# Substitutions in a minibinder against a PolC-type DNA polymerase III

The starting design was a helical minibinder of 66 residues, set against a PolC-type DNA polymerase III sequence from Mycobacteriaceae, possibly a single domain of the enzyme. All structures and binding outcomes described here came from computation, not experiment.

Target: MNFTTIDFETANPNYASVCAIGWTTVRDGRIEQQGSWLCRPPAGHRQFNSRNVQIHGISAATVAAEPTFEDRIPDLLALLSNGLPVIAHNAKFDMNVLRQALAACSRSHDVATHYCTMEWSRILLPELPKHRLPNVCEHYDIKLDNHHEAGSDALAAAKIALCLAETAEAATIAELDATATRRRYRRYG

Starting design: MDFTERDIDNDPEFFILYFLDQMEKKGVPDEDIVSEFIEELKFRGVSDKDLIEEAIEELKEFLSKQ

The binder's second helix ran across the middle of the site. Its F14 lay against target P13, Y15 and F93, its L17 against target R51 and I55, and its D21 against target P13, while E24 formed a salt bridge with target R51. From the first helix, D7 paired with target K92, R6 paired with target E119, and N10 hydrogen-bonded to target R122. Binder D9 and E54 both formed salt bridges with target K130 and R132, and F62, on the fourth helix, rested on target I55.

Each mutant was made from the running best, initially this design, and compared with it.

## Q66D

Q66D left predicted affinity about where it was and was not kept. The glutamine at the binder's C-terminus had only grazed target R51, whereas the aspartate formed a salt bridge with it. An ion pair on a chain end, probably mobile and well solvated, may be worth little.

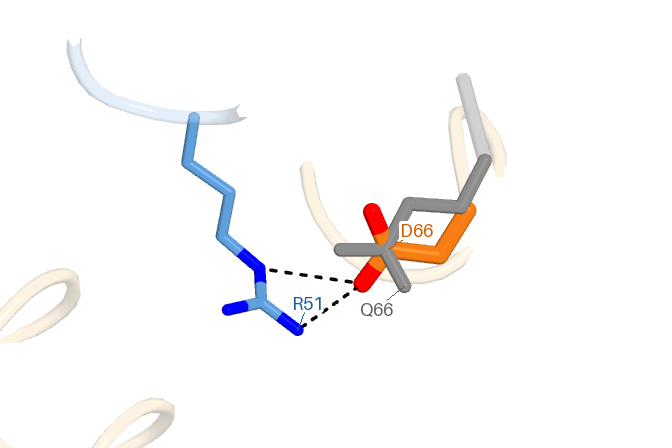
Q66D beside target R51, with the old side chain in gray, the new one in orange and target residues in blue. Dashes in these pictures mark polar contacts in a single prediction; a bond that most other predictions lack is treated as absent in the text.

## E54R

With E54R, predicted affinity fell. The glutamate on the fourth helix had paired with target K130 and R132, but the arginine merely brushed K130. Binder D9 also lost its bonds to both residues, although binder Y18 settled onto target P13. A positive charge facing this basic patch probably disrupted the whole cluster, and E54 stayed.

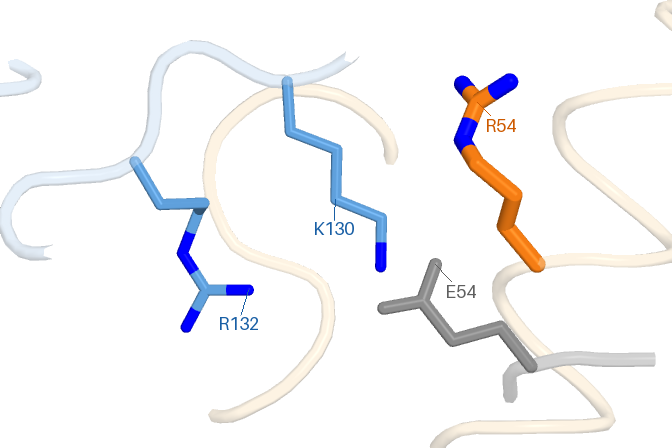
E54R with target K130 and R132.

## Y18W+D21W

The Y18W+D21W mutant came out ahead in the prediction and became the running best. Both positions lie on the second helix. Y18 had scarcely reached target P13, and W18 packed against it. D21 had touched P13 alone, while W21 spread over target N12, P13, Q47 and N49. Proline rings make good partners for aromatic faces, so broader burial of this loop is a plausible explanation, though this mutant could not divide the credit between the tryptophans.

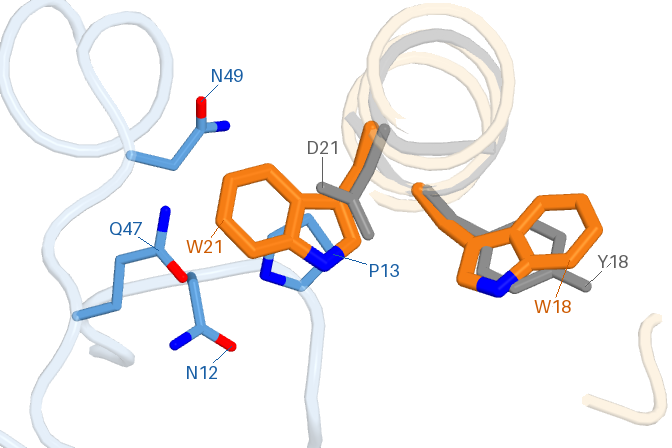
Y18W and D21W with target N12, P13, Q47 and N49.

## L17E+E24Q

Predicted affinity fell steeply for L17E+E24Q, which was set aside. On the second helix, L17 had packed against target R51 and I55. The glutamate kept I55 and hydrogen-bonded to target N52, but no longer lay on R51. Q24 gave up the salt bridge to R51 and only skimmed target N49, and binder E13 slipped off I55. Either the charge placed in a greasy contact or the lost ion pair could have been responsible.

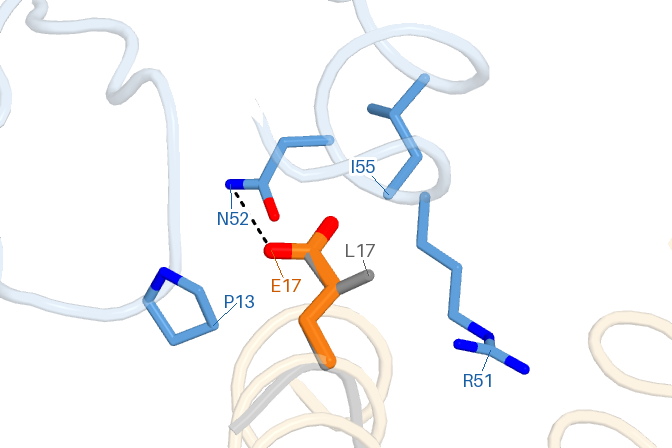
L17E with target P13, R51, N52 and I55.

## K26Q

K26Q came out far behind in the prediction and was dropped. K26, on the second helix, had made no consistent contact with the target, yet the mutant could not be placed on the target with any confidence. The contacts did not explain this; an effect on the binder's own fold is only a guess.

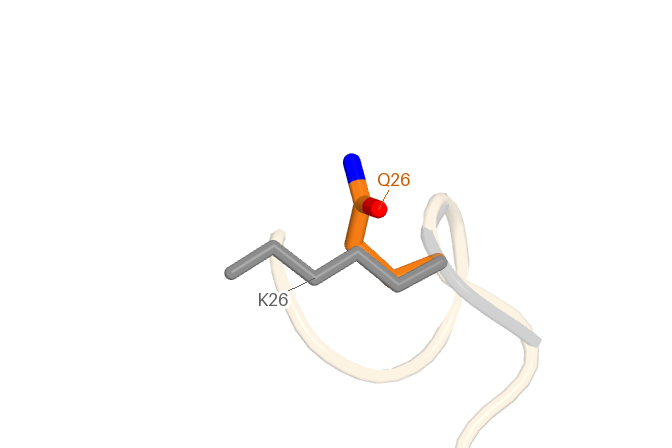
K26Q, with the mutant laid onto the earlier design's pose and no target residue near enough to draw.

## D7T+F14Y

A large fall in predicted affinity followed D7T+F14Y, and neither substitution was kept. Binder D7 had packed and paired with target K92, and F14 had nestled among target P13, Y15 and F93. No reliable binding mode emerged for the mutant, so its contacts could not be read. Threonine cannot form the ion pair, and a tyrosine hydroxyl may be unwelcome among those rings, but the two effects were not separated.

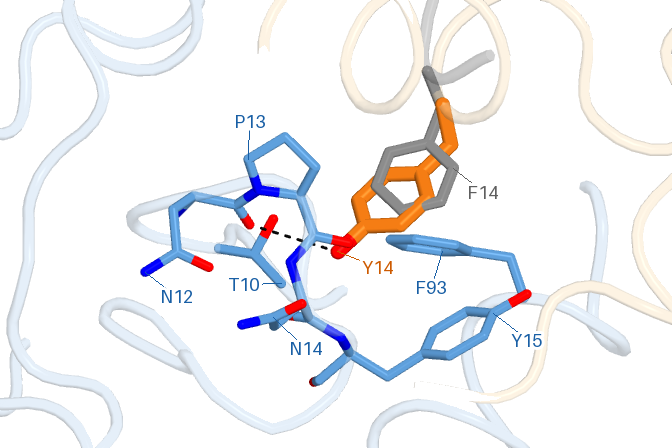
F14Y with target T10, N12, P13, N14, Y15 and F93.

## F62W

F62W raised predicted affinity, and the mutant took over as the running best. The phenylalanine on the fourth helix had rested on target I55, while the tryptophan covered target R51, Q54 and I55. Binder L17 also gained packing against target N52. The larger indole probably suited this helical surface because it could lie along the arginine and glutamine side chains without leaving the isoleucine.

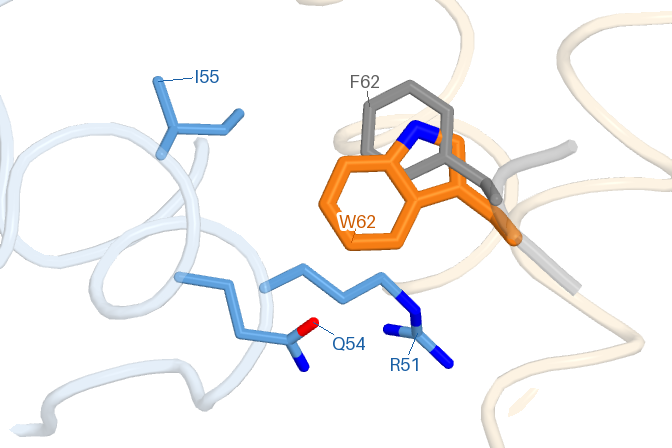
F62W with target R51, Q54 and I55.

## D11N

D11N made no appreciable difference to the prediction and was not adopted. In the loop between the binder's first two helices, aspartate and asparagine alike only brushed target N90. The charge here appeared to matter little.

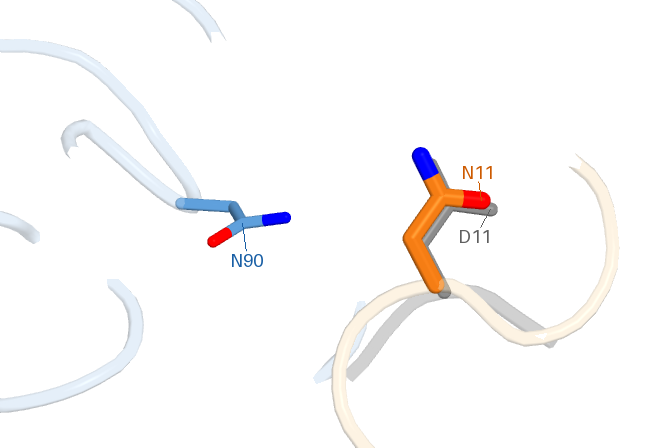
D11N beside target N90.

## D7L+F14M

D7L+F14M finished far behind the running best in the prediction. L7 lost the aspartate's hold on target K92 and just grazed target Y15. M14 kept target F93 but not P13 or Y15. Binder M1 also came off Y15, and binder D9 let go of target R132, which paired with binder E58 instead. A flexible methionine may fill the site less well than a flat ring, but position 7 had again changed alongside it, so the blame could not be assigned.

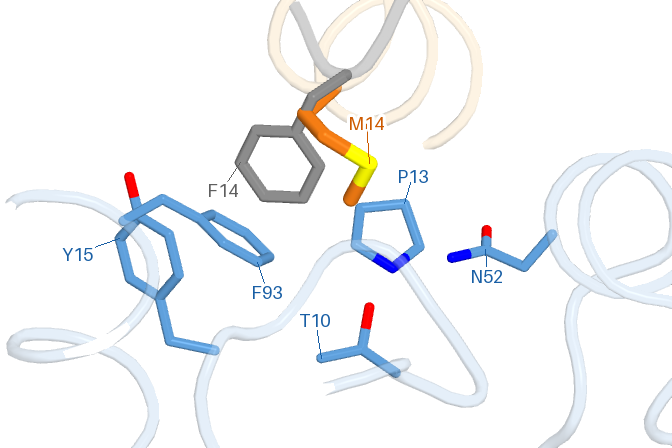
F14M with target T10, P13, Y15, N52 and F93.

## W62Q

Predicted affinity dropped with W62Q, so the tryptophan stayed. Its packing across target R51, Q54 and I55 shrank to a glancing touch on R51, and binder L17 lost target N52. This supported the idea that the position needed a broad ring, which a slender polar side chain could not replace.

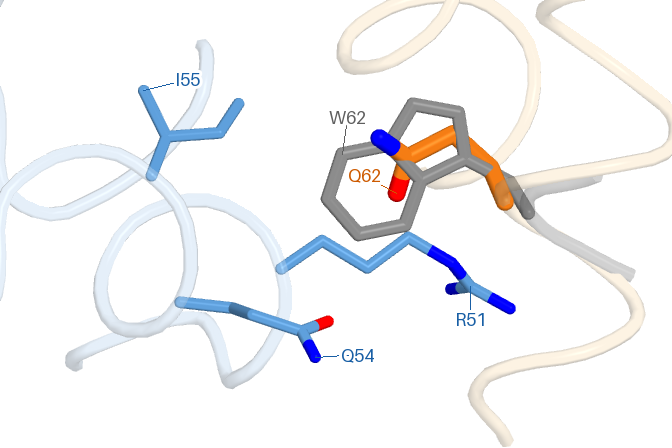
W62Q with target R51, Q54 and I55.

## E58R

The E58R mutant came out behind in the prediction and was discarded. E58, on the fourth helix, had no lasting contact with the target, but the arginine brought a positive charge close to target R132, and binder E54 lost its salt bridge to target K130. As with E54R, repulsion from the basic patch was the likely cause.

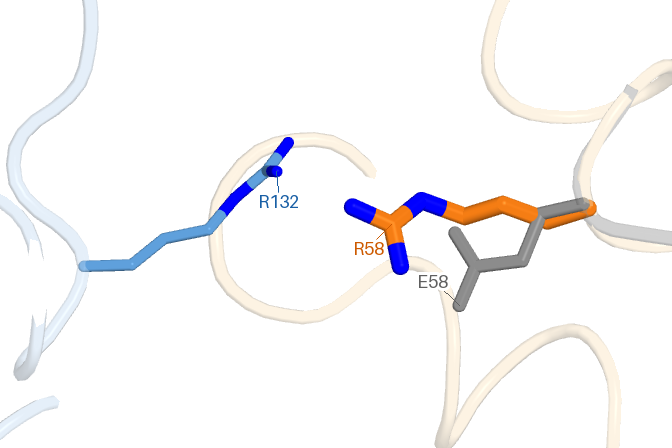
E58R beside target R132.

## M1Q

For M1Q, predicted affinity held roughly level, and the running best was unchanged. Glutamine at the binder's N-terminus lay against target Y15 just as methionine had, suggesting that this contact did not require a hydrophobic residue.

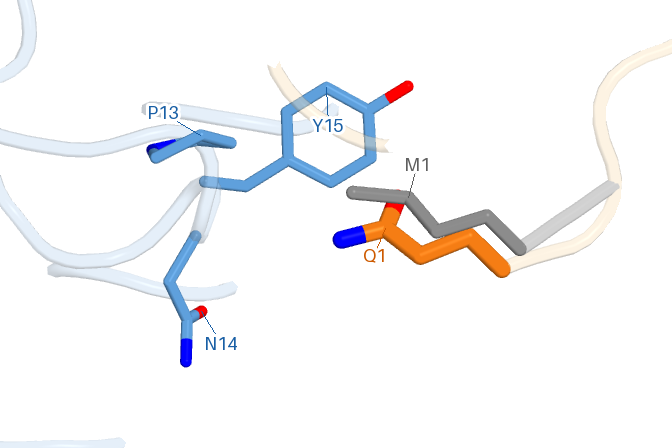
M1Q with target P13, N14 and Y15.

## W62F+Q66D

W62F+Q66D lowered predicted affinity and was not carried forward. F62 reached target R51 and I55 but not Q54. In the running best, Q66 had hydrogen-bonded to R51, whereas D66 found no stable partner. Binder L17 lost target N52, binder W18 lost target P13, and binder E24 lost its bridge to R51. Since Q66D had earlier been neutral, the smaller ring was the likelier cause, although the background had changed.

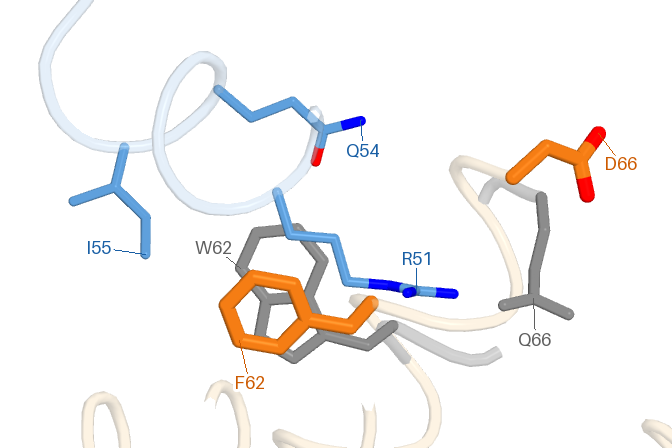
W62F and Q66D with target R51, Q54 and I55.

## W21D+W62F

Restoring two starting residues with W21D+W62F sent predicted affinity sharply down, and the mutant was dropped. W21, by now lying on target N12 and P13, gave way to an aspartate that touched only P13, and F62 again missed target Q54. Binder L17 and W18 lost target N52 and P13, respectively. A hydrogen bond from binder E13 to target H148 and packing of binder K65 on target Q54 evidently did not compensate for the lost aromatic surface.

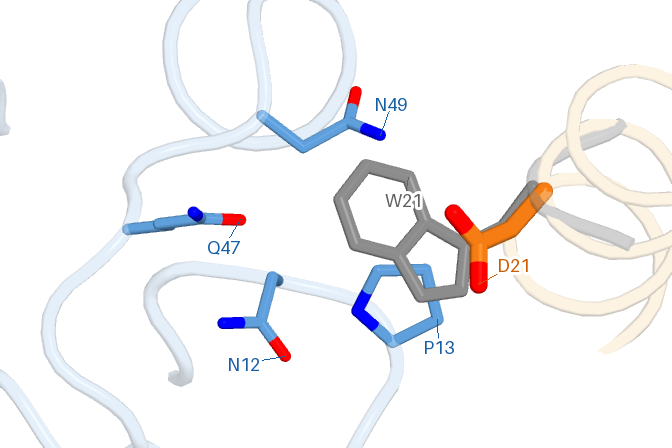
W21D with target N12, P13, Q47 and N49.

## E31K+W62F

E31K+W62F trailed the running best in the prediction. Position 31, on the binder's third helix, stayed clear of the target with either charge. F62 held target R51 and I55 without Q54, and the L17 and W18 contacts with target N52 and P13 disappeared. The visible losses pointed to position 62, though a longer-range effect of the charge reversal could not be excluded.

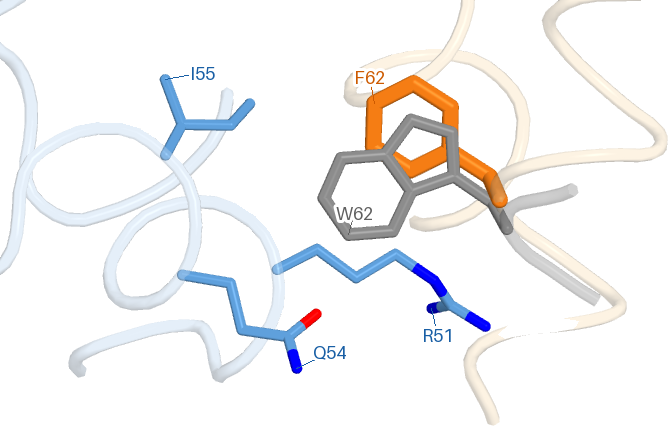
W62F with target R51, Q54 and I55.

## D2N+W62F

Predicted affinity also declined with D2N+W62F, which was not kept. Near the binder's N-terminus, residue 2 hardly reached target K92 as either aspartate or asparagine. F62 once more gave up target Q54, and binder L17 came off target N52. The same losses with different accompanying substitutions strengthened the case for tryptophan at 62.

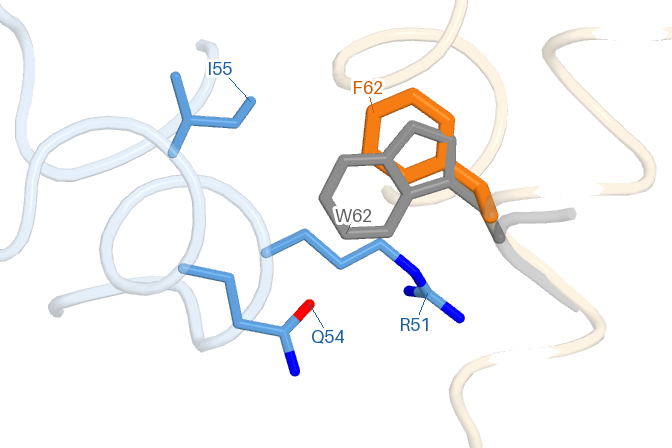
W62F with target R51, Q54 and I55.

## W21F+W62F

The prediction put W21F+W62F far behind the running best. F21 kept target P13 but lost N12, and F62 lost target Q54, while binder E13 gained a hydrogen bond to target H148. The fall was larger when W62F came with either substitution at 21 than with changes elsewhere. This suggested that W21 contributed in its own right, and that it needed the indole's reach as well as aromatic character.

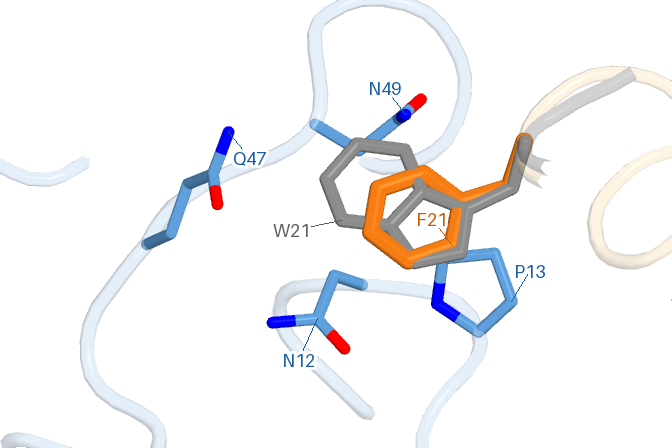
W21F with target N12, P13, Q47 and N49.

## E13N+E24W

E13N+E24W brought a steep drop in predicted affinity and was set aside. On the second helix, E13 had leaned on target I55 and E24 had paired with target R51. The mutant's placement was too uncertain to assign new contacts. Like L17E+E24Q, it removed the acid facing R51, a suggestive link, but neither mutant changed position 24 alone.

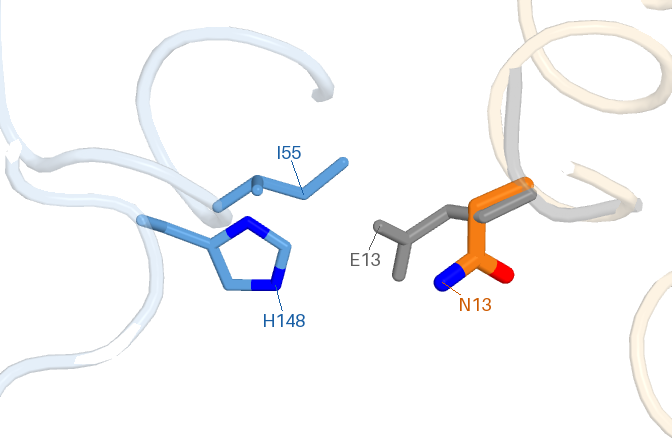
E13N with target I55 and H148, the mutant laid onto the earlier design's pose.

## The overall best design

The overall best carried Y18W+D21W+F62W. It came out far ahead of the starting design in the prediction, with a confidently modelled interface.

Final design: MDFTERDIDNDPEFFILWFLWQMEKKGVPDEDIVSEFIEELKFRGVSDKDLIEEAIEELKEWLSKQ

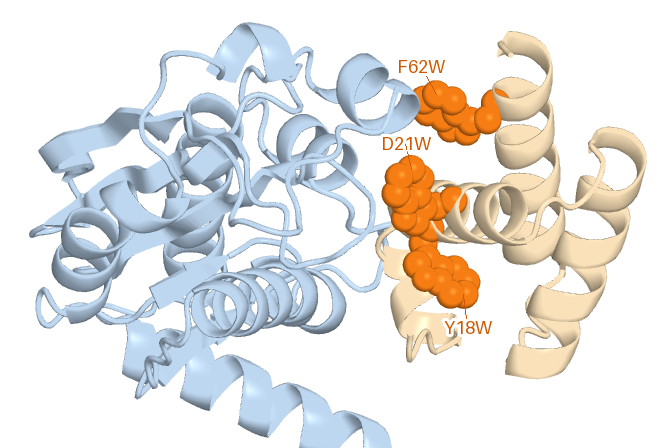
The whole final complex, with the target in pale blue, the binder in pale orange and side chains that differ from the start as orange spheres.

## What this target wants from a binder

The predictions favored broad aromatic side chains on two target surfaces. The clearest case was tryptophan at binder position 62, lying across target R51, Q54 and I55, where phenylalanine and glutamine both did less well. The other was tryptophan at 21, over target N12 and P13. W18 accompanied it on P13, but its separate contribution was not established.

Between these, the favored designs kept binder F14 among target P13, Y15 and F93, and binder L17 on target R51, N52 and I55. Around that core they kept acids facing the target's basic residues: D7 at K92, E24 at R51, D9 at R132, and E54 at K130 and R132. The evidence was direct for E54, while positions 7, 13, 14, 17 and 24 were changed only in pairs. Binder R6 and N10 bonded to target E119 and R122 but went untested.

The predictions argued against positive charge at binder positions 54 and 58, against shrinking the tryptophans at 21 and 62, and, for reasons the contacts did not reveal, against K26Q. The single substitutions at positions 1, 11 and 66 changed little. Overall, the predictions favored a well-covered aromatic and aliphatic core, edged with acids where the target was basic.